Design review of a minibinder against the PTS system cellobiose-specific EIIA component

Target, the PTS system cellobiose-specific EIIA component: MTDKYENPTSDDYMGVVMGIIMSGGNAKGLAFQAIQQAKAGEFAEAESSLNEASEQLREAHDVQTDLLTRLAQGEKIGWNLYMVHAQDHLMNAITFKDLAVEVVGQEQRLQALENK

Starting minibinder, 70 residues: SAVLERMLADFRQLQADIRALERGIETGAIPLSPDDRKLALKFVRQNARDNQQFIDVAEQAIARHRRVVS

Predicted starting complex, target first:
Amino acid sequence: MTDKYENPTSDDYMGVVMGIIMSGGNAKGLAFQAIQQAKAGEFAEAESSLNEASEQLREAHDVQTDLLTRLAQGEKIGWNLYMVHAQDHLMNAITFKDLAVEVVGQEQRLQALENK
Amino acid sequence: SAVLERMLADFRQLQADIRALERGIETGAIPLSPDDRKLALKFVRQNARDNQQFIDVAEQAIARHRRVVS
């Protein structure tokens, strides 16, 4: 008998790892799309894409919060390089979304200047 | 912008750190089992590619700004 996320090779554990990686990858893709939409002058679409990126990041955060809650309740939580990579991937996705916010905002201001 | 310039500087420092970690794994300075070394190299190289994309995006945005306001 083992706690749900104690064995890092289990399907339950690896499902969490893959879920975090997927949410992070989706957020990066949406943030990159927002940059392309801004270059094309599609700023409402860019804002929508950034909001969707934030929602994907919230999904990964909710997964991490569940793990922390279980740990605080005394469950054993396993550890492996795949989980480390998933965390790195998530942090990179957050960073890229923040970069995309700055780039979209700058592009909007620059296009306004160019259209005067 | 000052924000994008600061972000670019941070990304460049991170790229140097990622490459130093990659070298440490490759040379055996960081001891890992053969299977863990293979996975760690795969993951650190993915991180380097991602961070290079951040650098490229930041550089393009900075260059764009300079062209419009110079």
């Amino acid at each position: 008998m083992t706690d749900k996320y104690e064995n890092p090779t289990s399907d339950d554990y690896m499902g969490v790892v893959m879920g975090i990686i997927m949410s992070g990858g989706n957020a990066k893709g949406l943030a990159f799309q927002a940059i392309q939409q801004a270059k094309a002058g599609e700023f409402a679409e860019a804002e929508s894409s950034l909001n969707e990126a934030s929602e994907q990041l919230r999904e990964a955060h909710d997964v991490q919060t569940d793990l922390l809650t279980r740990l605080a309740q005394g469950e054993k939580i396993g550890w492996n390089l795949y989980m480390v990579h998933a965390q790195d991937h998530l942090m990179n996705a957050i960073t890229f979304k923040d970069l995309a916010v700055e780039v979209v905002g700058q592009e909007q201001r620059l296009q306004a200047l160019e259209n005067k | 912008s000052a924000v994008l310039e600061r972000m670019l500087a941070d990304f460049r420092q991170l790229q140097a750190d990622i490459r130093a970690l990659e070298r440490g794994i490759e040379t055996g300075a960081i001891p890992l089992s053969p299977d863990d070394r293979k996975l760690a190299l795969k993951f650190v190289r993915q991180n380097a590619r991602d961070n290079q994309q951040f650098i490229d995006v930041a550089e393009q945005a900075i260059a764009r700004h300079r062209r419009v306001v110079s």

The site ran along the target's helices, and the binder began by covering it with two helices of its own. On binder helix 1, V3 and L4 rested against target E102, M7 against L99, and F11 against T95 and L99. Binder helix 2 started at target L81, Y82 and H85, crossed a polar stretch around K28, D88 and N92, passed over hydrophobic F96, L99 and V103, and ended beside Q106, E107, L110 and E114.

All structures and effects on binding were computed predictions, and none was measured. Each step mutated the current lead, initially the starting design, and its mutations were carried forward only if the variant became the new lead.

1. Here M7→I + V68→T sharply lowered predicted binding. On binder helix 1, M7 had rested against target L99, which isoleucine only grazed. Near the end of helix 2, T68 kept valine's contacts with target L110 and E114 and added a hydrogen bond to E114, while binder F54 lost touch with target T95. The shorter reach of isoleucine may have been the cost, but neither mutation was tested alone.

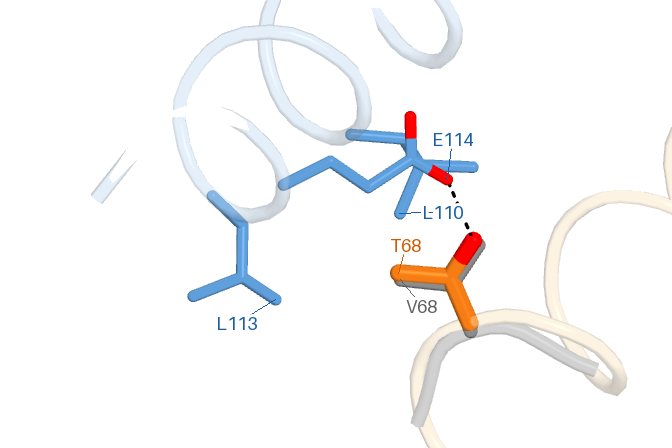
V68→T beside target L110, L113 and E114, with the old side chain in gray, the new one in orange and target residues in blue. Dashes in these pictures mark polar contacts in a single prediction; the description keeps to bonds found in a majority of the models.

2. The F43→L + Q60→A variant, modelled in complex with the target, seemed a much weaker binder. The ring of binder F43 had spanned target L81, Y82 and H85, whereas leucine reached only H85. Binder A60 gave up a faint contact with target K39, and binder Q53 settled against target F96. The lost aromatic coverage looked the likelier cause.

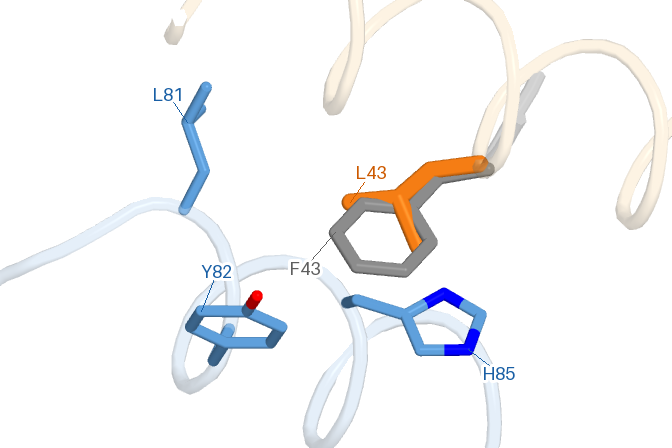
F43→L with target L81, Y82 and H85.

3. In the L39→I + R64→S variant, the predicted association with the target was far weaker than in the current lead. Binder I39 met target L81 and Y82 just as leucine had. Binder R64, however, had formed salt bridges with target E107 and E114 and lain along L110, and serine merely brushed L110. This suggested that the acidic end of the site favored a long, positive side chain.

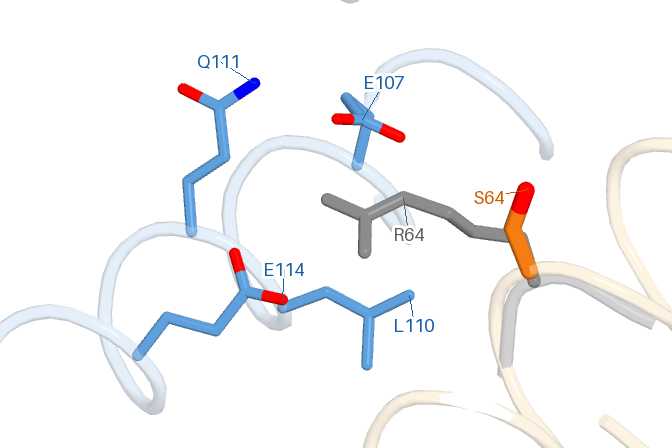
R64→S with target E107, L110, Q111 and E114.

4. When F43→T was introduced, the modelled complex was much weaker. Threonine lost target L81 and Y82 and scarcely reached H85. This single mutation isolated the importance of binder position 43, where a small polar side chain apparently could not replace a broad ring against hydrophobic and aromatic neighbors.

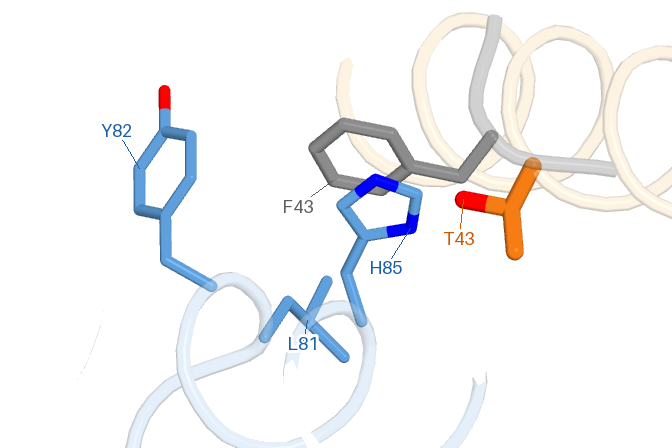
F43→T with target L81, Y82 and H85.

5. The binder with M7→F was expected to hold the target about as avidly as the current lead. Phenylalanine kept the contact with target L99 and added D98, and binder F54 gained target K28. In exchange, binder L4 came away from target E102, and F54 from target T95. The gains and losses may have cancelled, and the mutation was not kept.

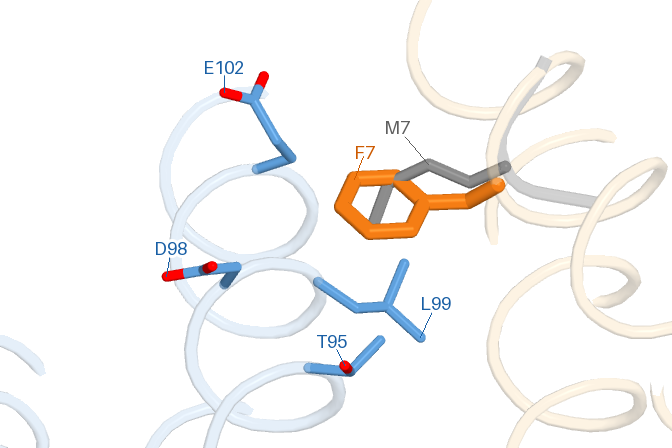
M7→F with target T95, D98, L99 and E102.

6. F43→S + V57→I was likely a setback for predicted binding. Serine surrendered the ring's contacts and only skimmed target H85 and D88, while binder I57 added target I35 to the existing F96 and L99. Binder N47 gained a hydrogen bond to target N92, but binder L39 and A61 lost target Y82 and V103, respectively. The decline was milder than with F43→T, so isoleucine may have compensated in part, though it was never tested separately.

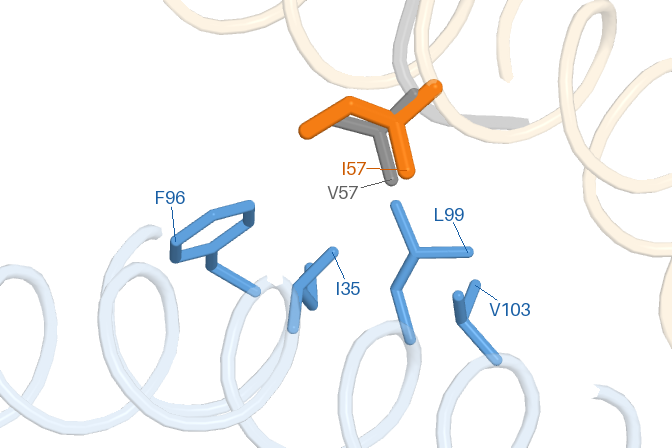
V57→I with target I35, F96, L99 and V103.

7. Here D50→K greatly reduced computed binding. Binder D50 had formed a salt bridge with target K28, whereas lysine hydrogen-bonded to target H89 and leaned against N92. Those new contacts apparently could not make up for breaking an ion pair and bringing a second positive charge near K28.

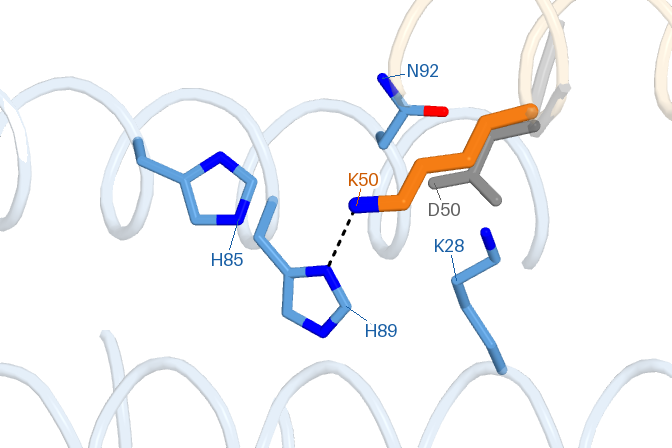
D50→K with target K28, H85, H89 and N92.

8. Modelled with the target, the L4→N + D50→Q variant appeared to bind far more weakly. Binder N4 traded leucine's contact with target E102 for a hydrogen bond to Q106. Neutral Q50 lost the salt bridge and made only glancing contact with target K28, H89 and N92, and binder F54 lost target T95. The result fitted a need for negative charge at binder position 50, although the loss of leucine could also have contributed.

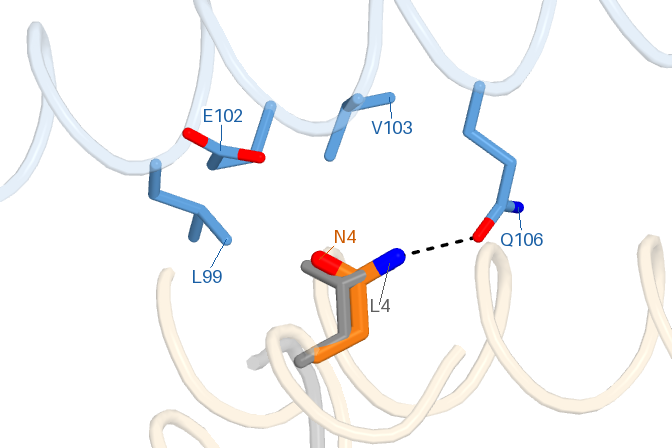
L4→N with target L99, E102, V103 and Q106.

9. In the F54→D + R64→K variant, the computed hold on the target was weaker than in the current lead. Binder F54 had covered target N92, T95 and F96; aspartate hydrogen-bonded to N92 and touched L99, while binder Q53 moved against F96. Binder K64 retained target L110 and the salt bridge to E107, but not the one to E114. Either that loss or a charge beside hydrophobic residues could have been responsible.

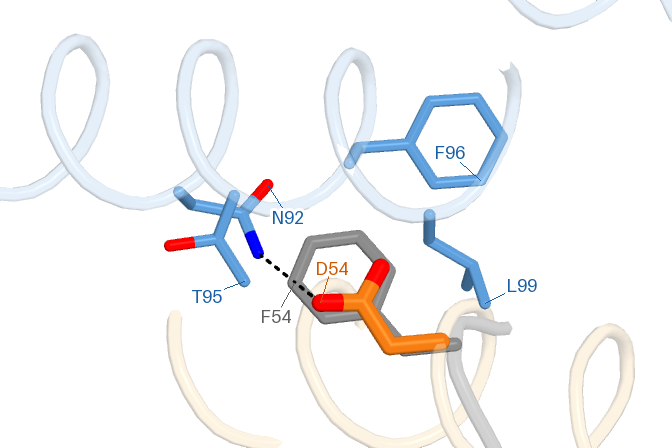
F54→D with target N92, T95, F96 and L99.

10. When L14→A + L32→F was introduced, the predicted complex was tighter, and the variant became the current lead. Neither binder position, 14 in helix 1 or 32 in the loop, touched the target consistently before or after. The only new contact was between binder Q53 and target F96, which had also appeared in weaker variants, so the contacts did not explain the gain.

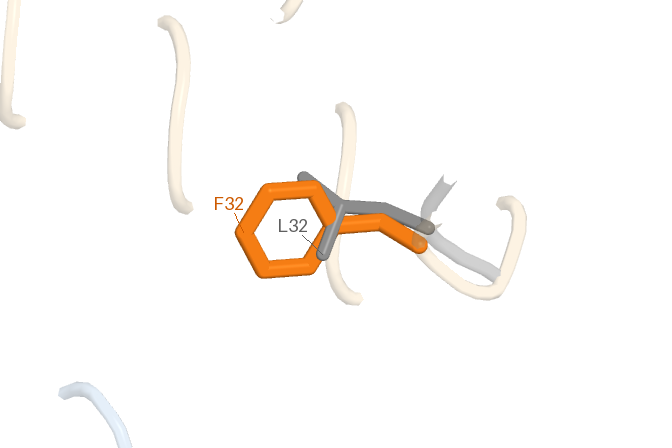
L32→F in the binder, with no target residue close enough to be drawn.

11. The binder with D50→K + I62→T was expected to bind far less avidly than the current lead. Lysine again exchanged the salt bridge with target K28 for a hydrogen bond to H89, and binder T62 lost a marginal contact with target Q106. Given step 7, the charge reversal was probably enough to account for the drop.

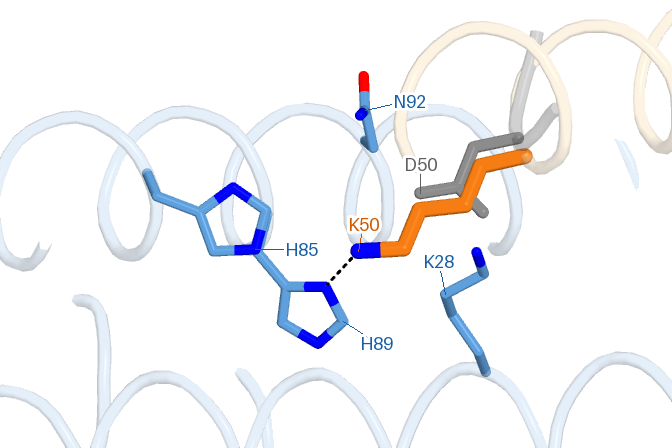
D50→K near target K28, H85, H89 and N92.

12. S1→F + A61→K was predicted to be a major setback. Binder S1 had only brushed target Q106, while A61 had nestled against target V103 and made a backbone hydrogen bond to Q106. The variant could not be placed reliably on the target, so its contacts were unknown. Lysine may have been too large for the space that alanine filled, but this remained a guess.

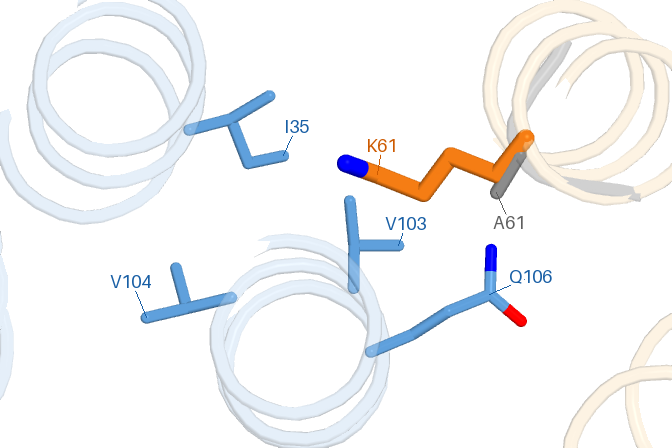
A61→K, laid onto the earlier design's pose, with target I35, V103, V104 and Q106.

13. Here F54→N raised predicted binding, and the variant became the current lead. Where the binder's ring had pressed against target N92, T95 and F96, asparagine lightly touched those residues and L99. Looser contact did not itself explain the gain. A compact, neutral amide may have suited this border between polar and hydrophobic surface, or let helix 2 sit more comfortably.

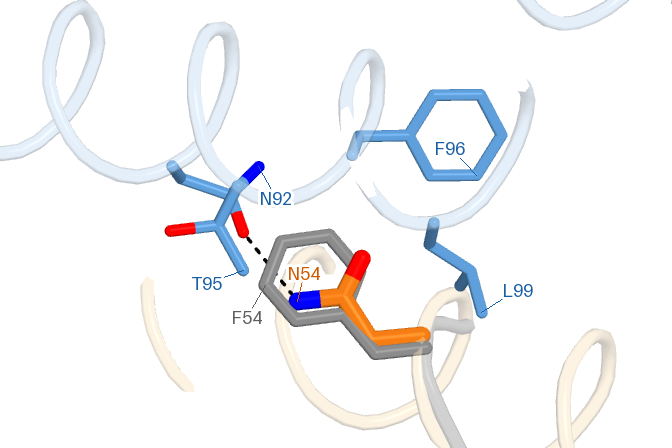
F54→N with target N92, T95, F96 and L99.

14. The L4→Q + Q53→R variant seemed a much weaker binder in the modelled complex. Binder Q4 left target E102 and hydrogen-bonded to Q106, as asparagine had in step 8. Binder R53 stayed against target F96, and binder V68 gained target L113. Both polar replacements of L4 thus accompanied large losses, hinting that its nonpolar contact mattered, but each came with a second mutation.

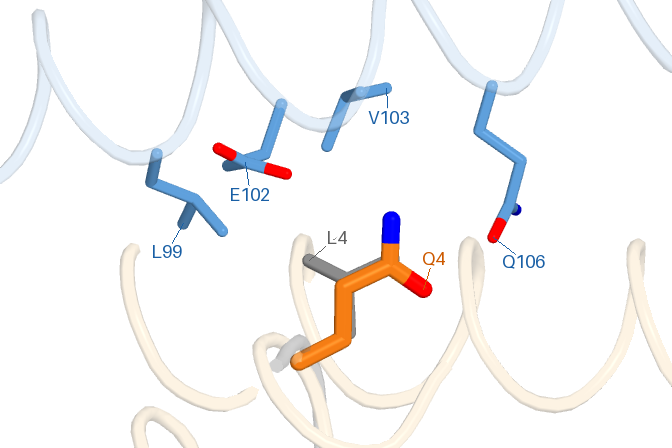
L4→Q with target L99, E102, V103 and Q106.

15. In the F11→L + N54→Y variant, predicted binding was weaker than in the current lead. Binder L11 hardly reached target T95 and L99, which phenylalanine had covered. Binder Y54 hydrogen-bonded to target K28 and lay against N92 and F96. Binder M7 and A58 gained target E102 and L99, respectively, while Q46 no longer rested on target H85, nor Q53 on target F96. Less bulk at position 11, renewed bulk at 54, or both may have been the cause.

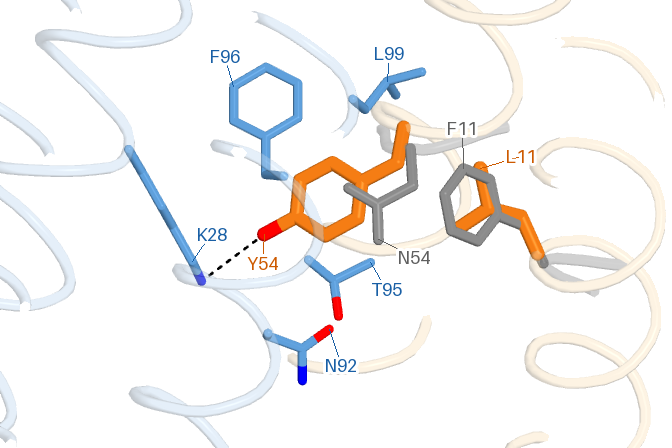
N54→Y and F11→L with target K28, N92, T95, F96 and L99.

16. When N47→R was introduced, the computed strength of the complex was essentially no different. The binder's hydrogen bond to target D88 became a salt bridge with close side-chain contact, and binder Q53 gained a hydrogen bond to target K28. The cost of ordering and desolvating arginine may have offset these additions, and N47 stayed.

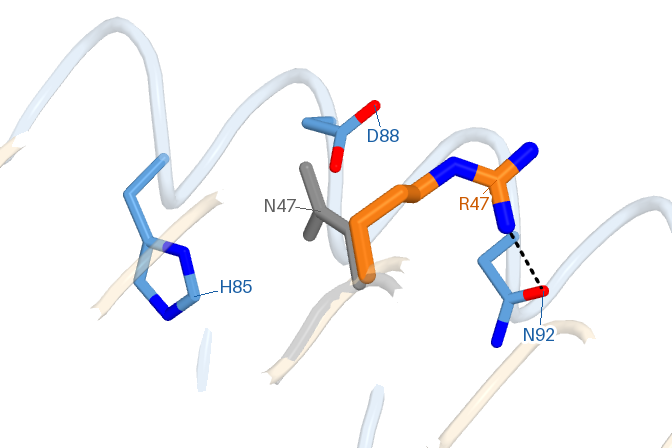
N47→R with target H85, D88 and N92.

17. The binder with L21→E + H65→Y was expected to bind more avidly than the current lead, and replaced it. Binder position 21, in helix 1, had no lasting target contact in either form. Binder Y65 lay against target Q106 and L110 as histidine had, and binder Q53 gained a hydrogen bond to target K28. The larger ring may have fitted better, but the mutations were not separated, and the same hydrogen bond had appeared without a net gain in step 16.

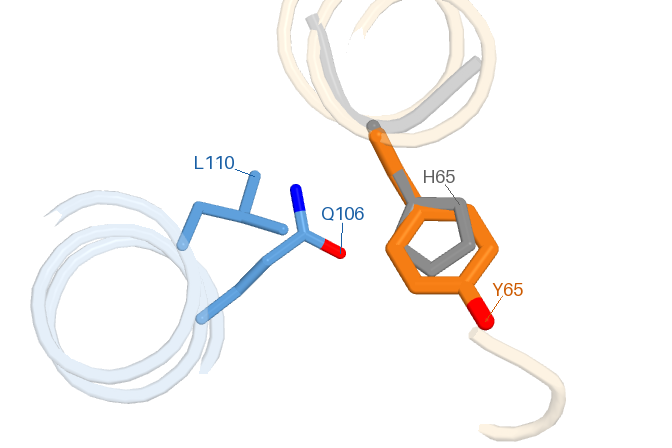
H65→Y with target Q106 and L110.

The best design came from step 17 and carried L14→A + L21→E + L32→F + F54→N + H65→Y. It was predicted to bind far better than the starting design, and its interface was modelled with confidence. In that model, binder F32 also reached target L81, a contact not evident when the mutation was introduced.

Final sequence: SAVLERMLADFRQAQADIRAEERGIETGAIPFSPDDRKLALKFVRQNARDNQQNIDVAEQAIARYRRVVS

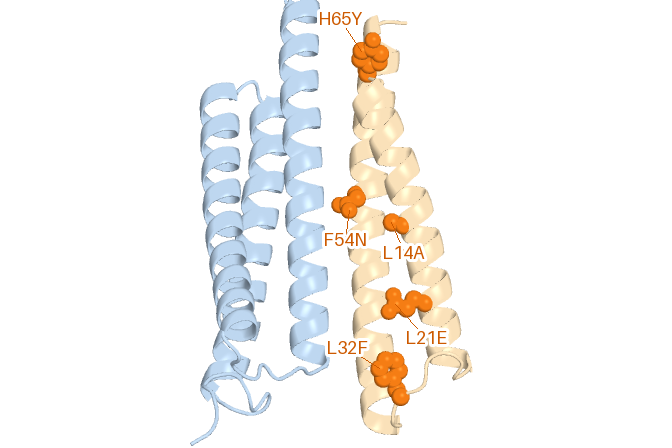
The whole final complex, with the target in pale blue, the binder in pale orange and the side chains that differ from the start as orange spheres.

The predictions favored a binder that matched hydrophobic patches and charges along the length of the site. The firmest evidence, from single mutations, supported an aromatic ring at binder position 43 against target L81, Y82 and H85, an acid at 50 opposite target K28, and neutral asparagine over phenylalanine at 54. Paired mutations pointed less directly to arginine at binder position 64 for target E107 and E114, a small residue at 61 against target V103, and tyrosine at 65 against target Q106 and L110. They also supported nonpolar L4, M7 and F11 on binder helix 1, facing target T95, L99 and E102. Binder L39, V57 and V68 supplied further nonpolar contact, while N47 and Q53 supplied hydrogen bonds. Phenylalanine at 7 and arginine at 47 were tolerated without gain, and binder A14, E21 and F32 arrived in favorable pairs with their individual effects unresolved.

The predictions argued against shrinking binder position 43 or reversing the charge at 50. More tentatively, they disfavored a neutral residue at 50, polar residues at 4, isoleucine at 7, shorter side chains at 11 and 64, aspartate or tyrosine at 54, and lysine at 61. Variants that traded an existing salt bridge or nonpolar contact for a new hydrogen bond were repeatedly predicted to bind more weakly.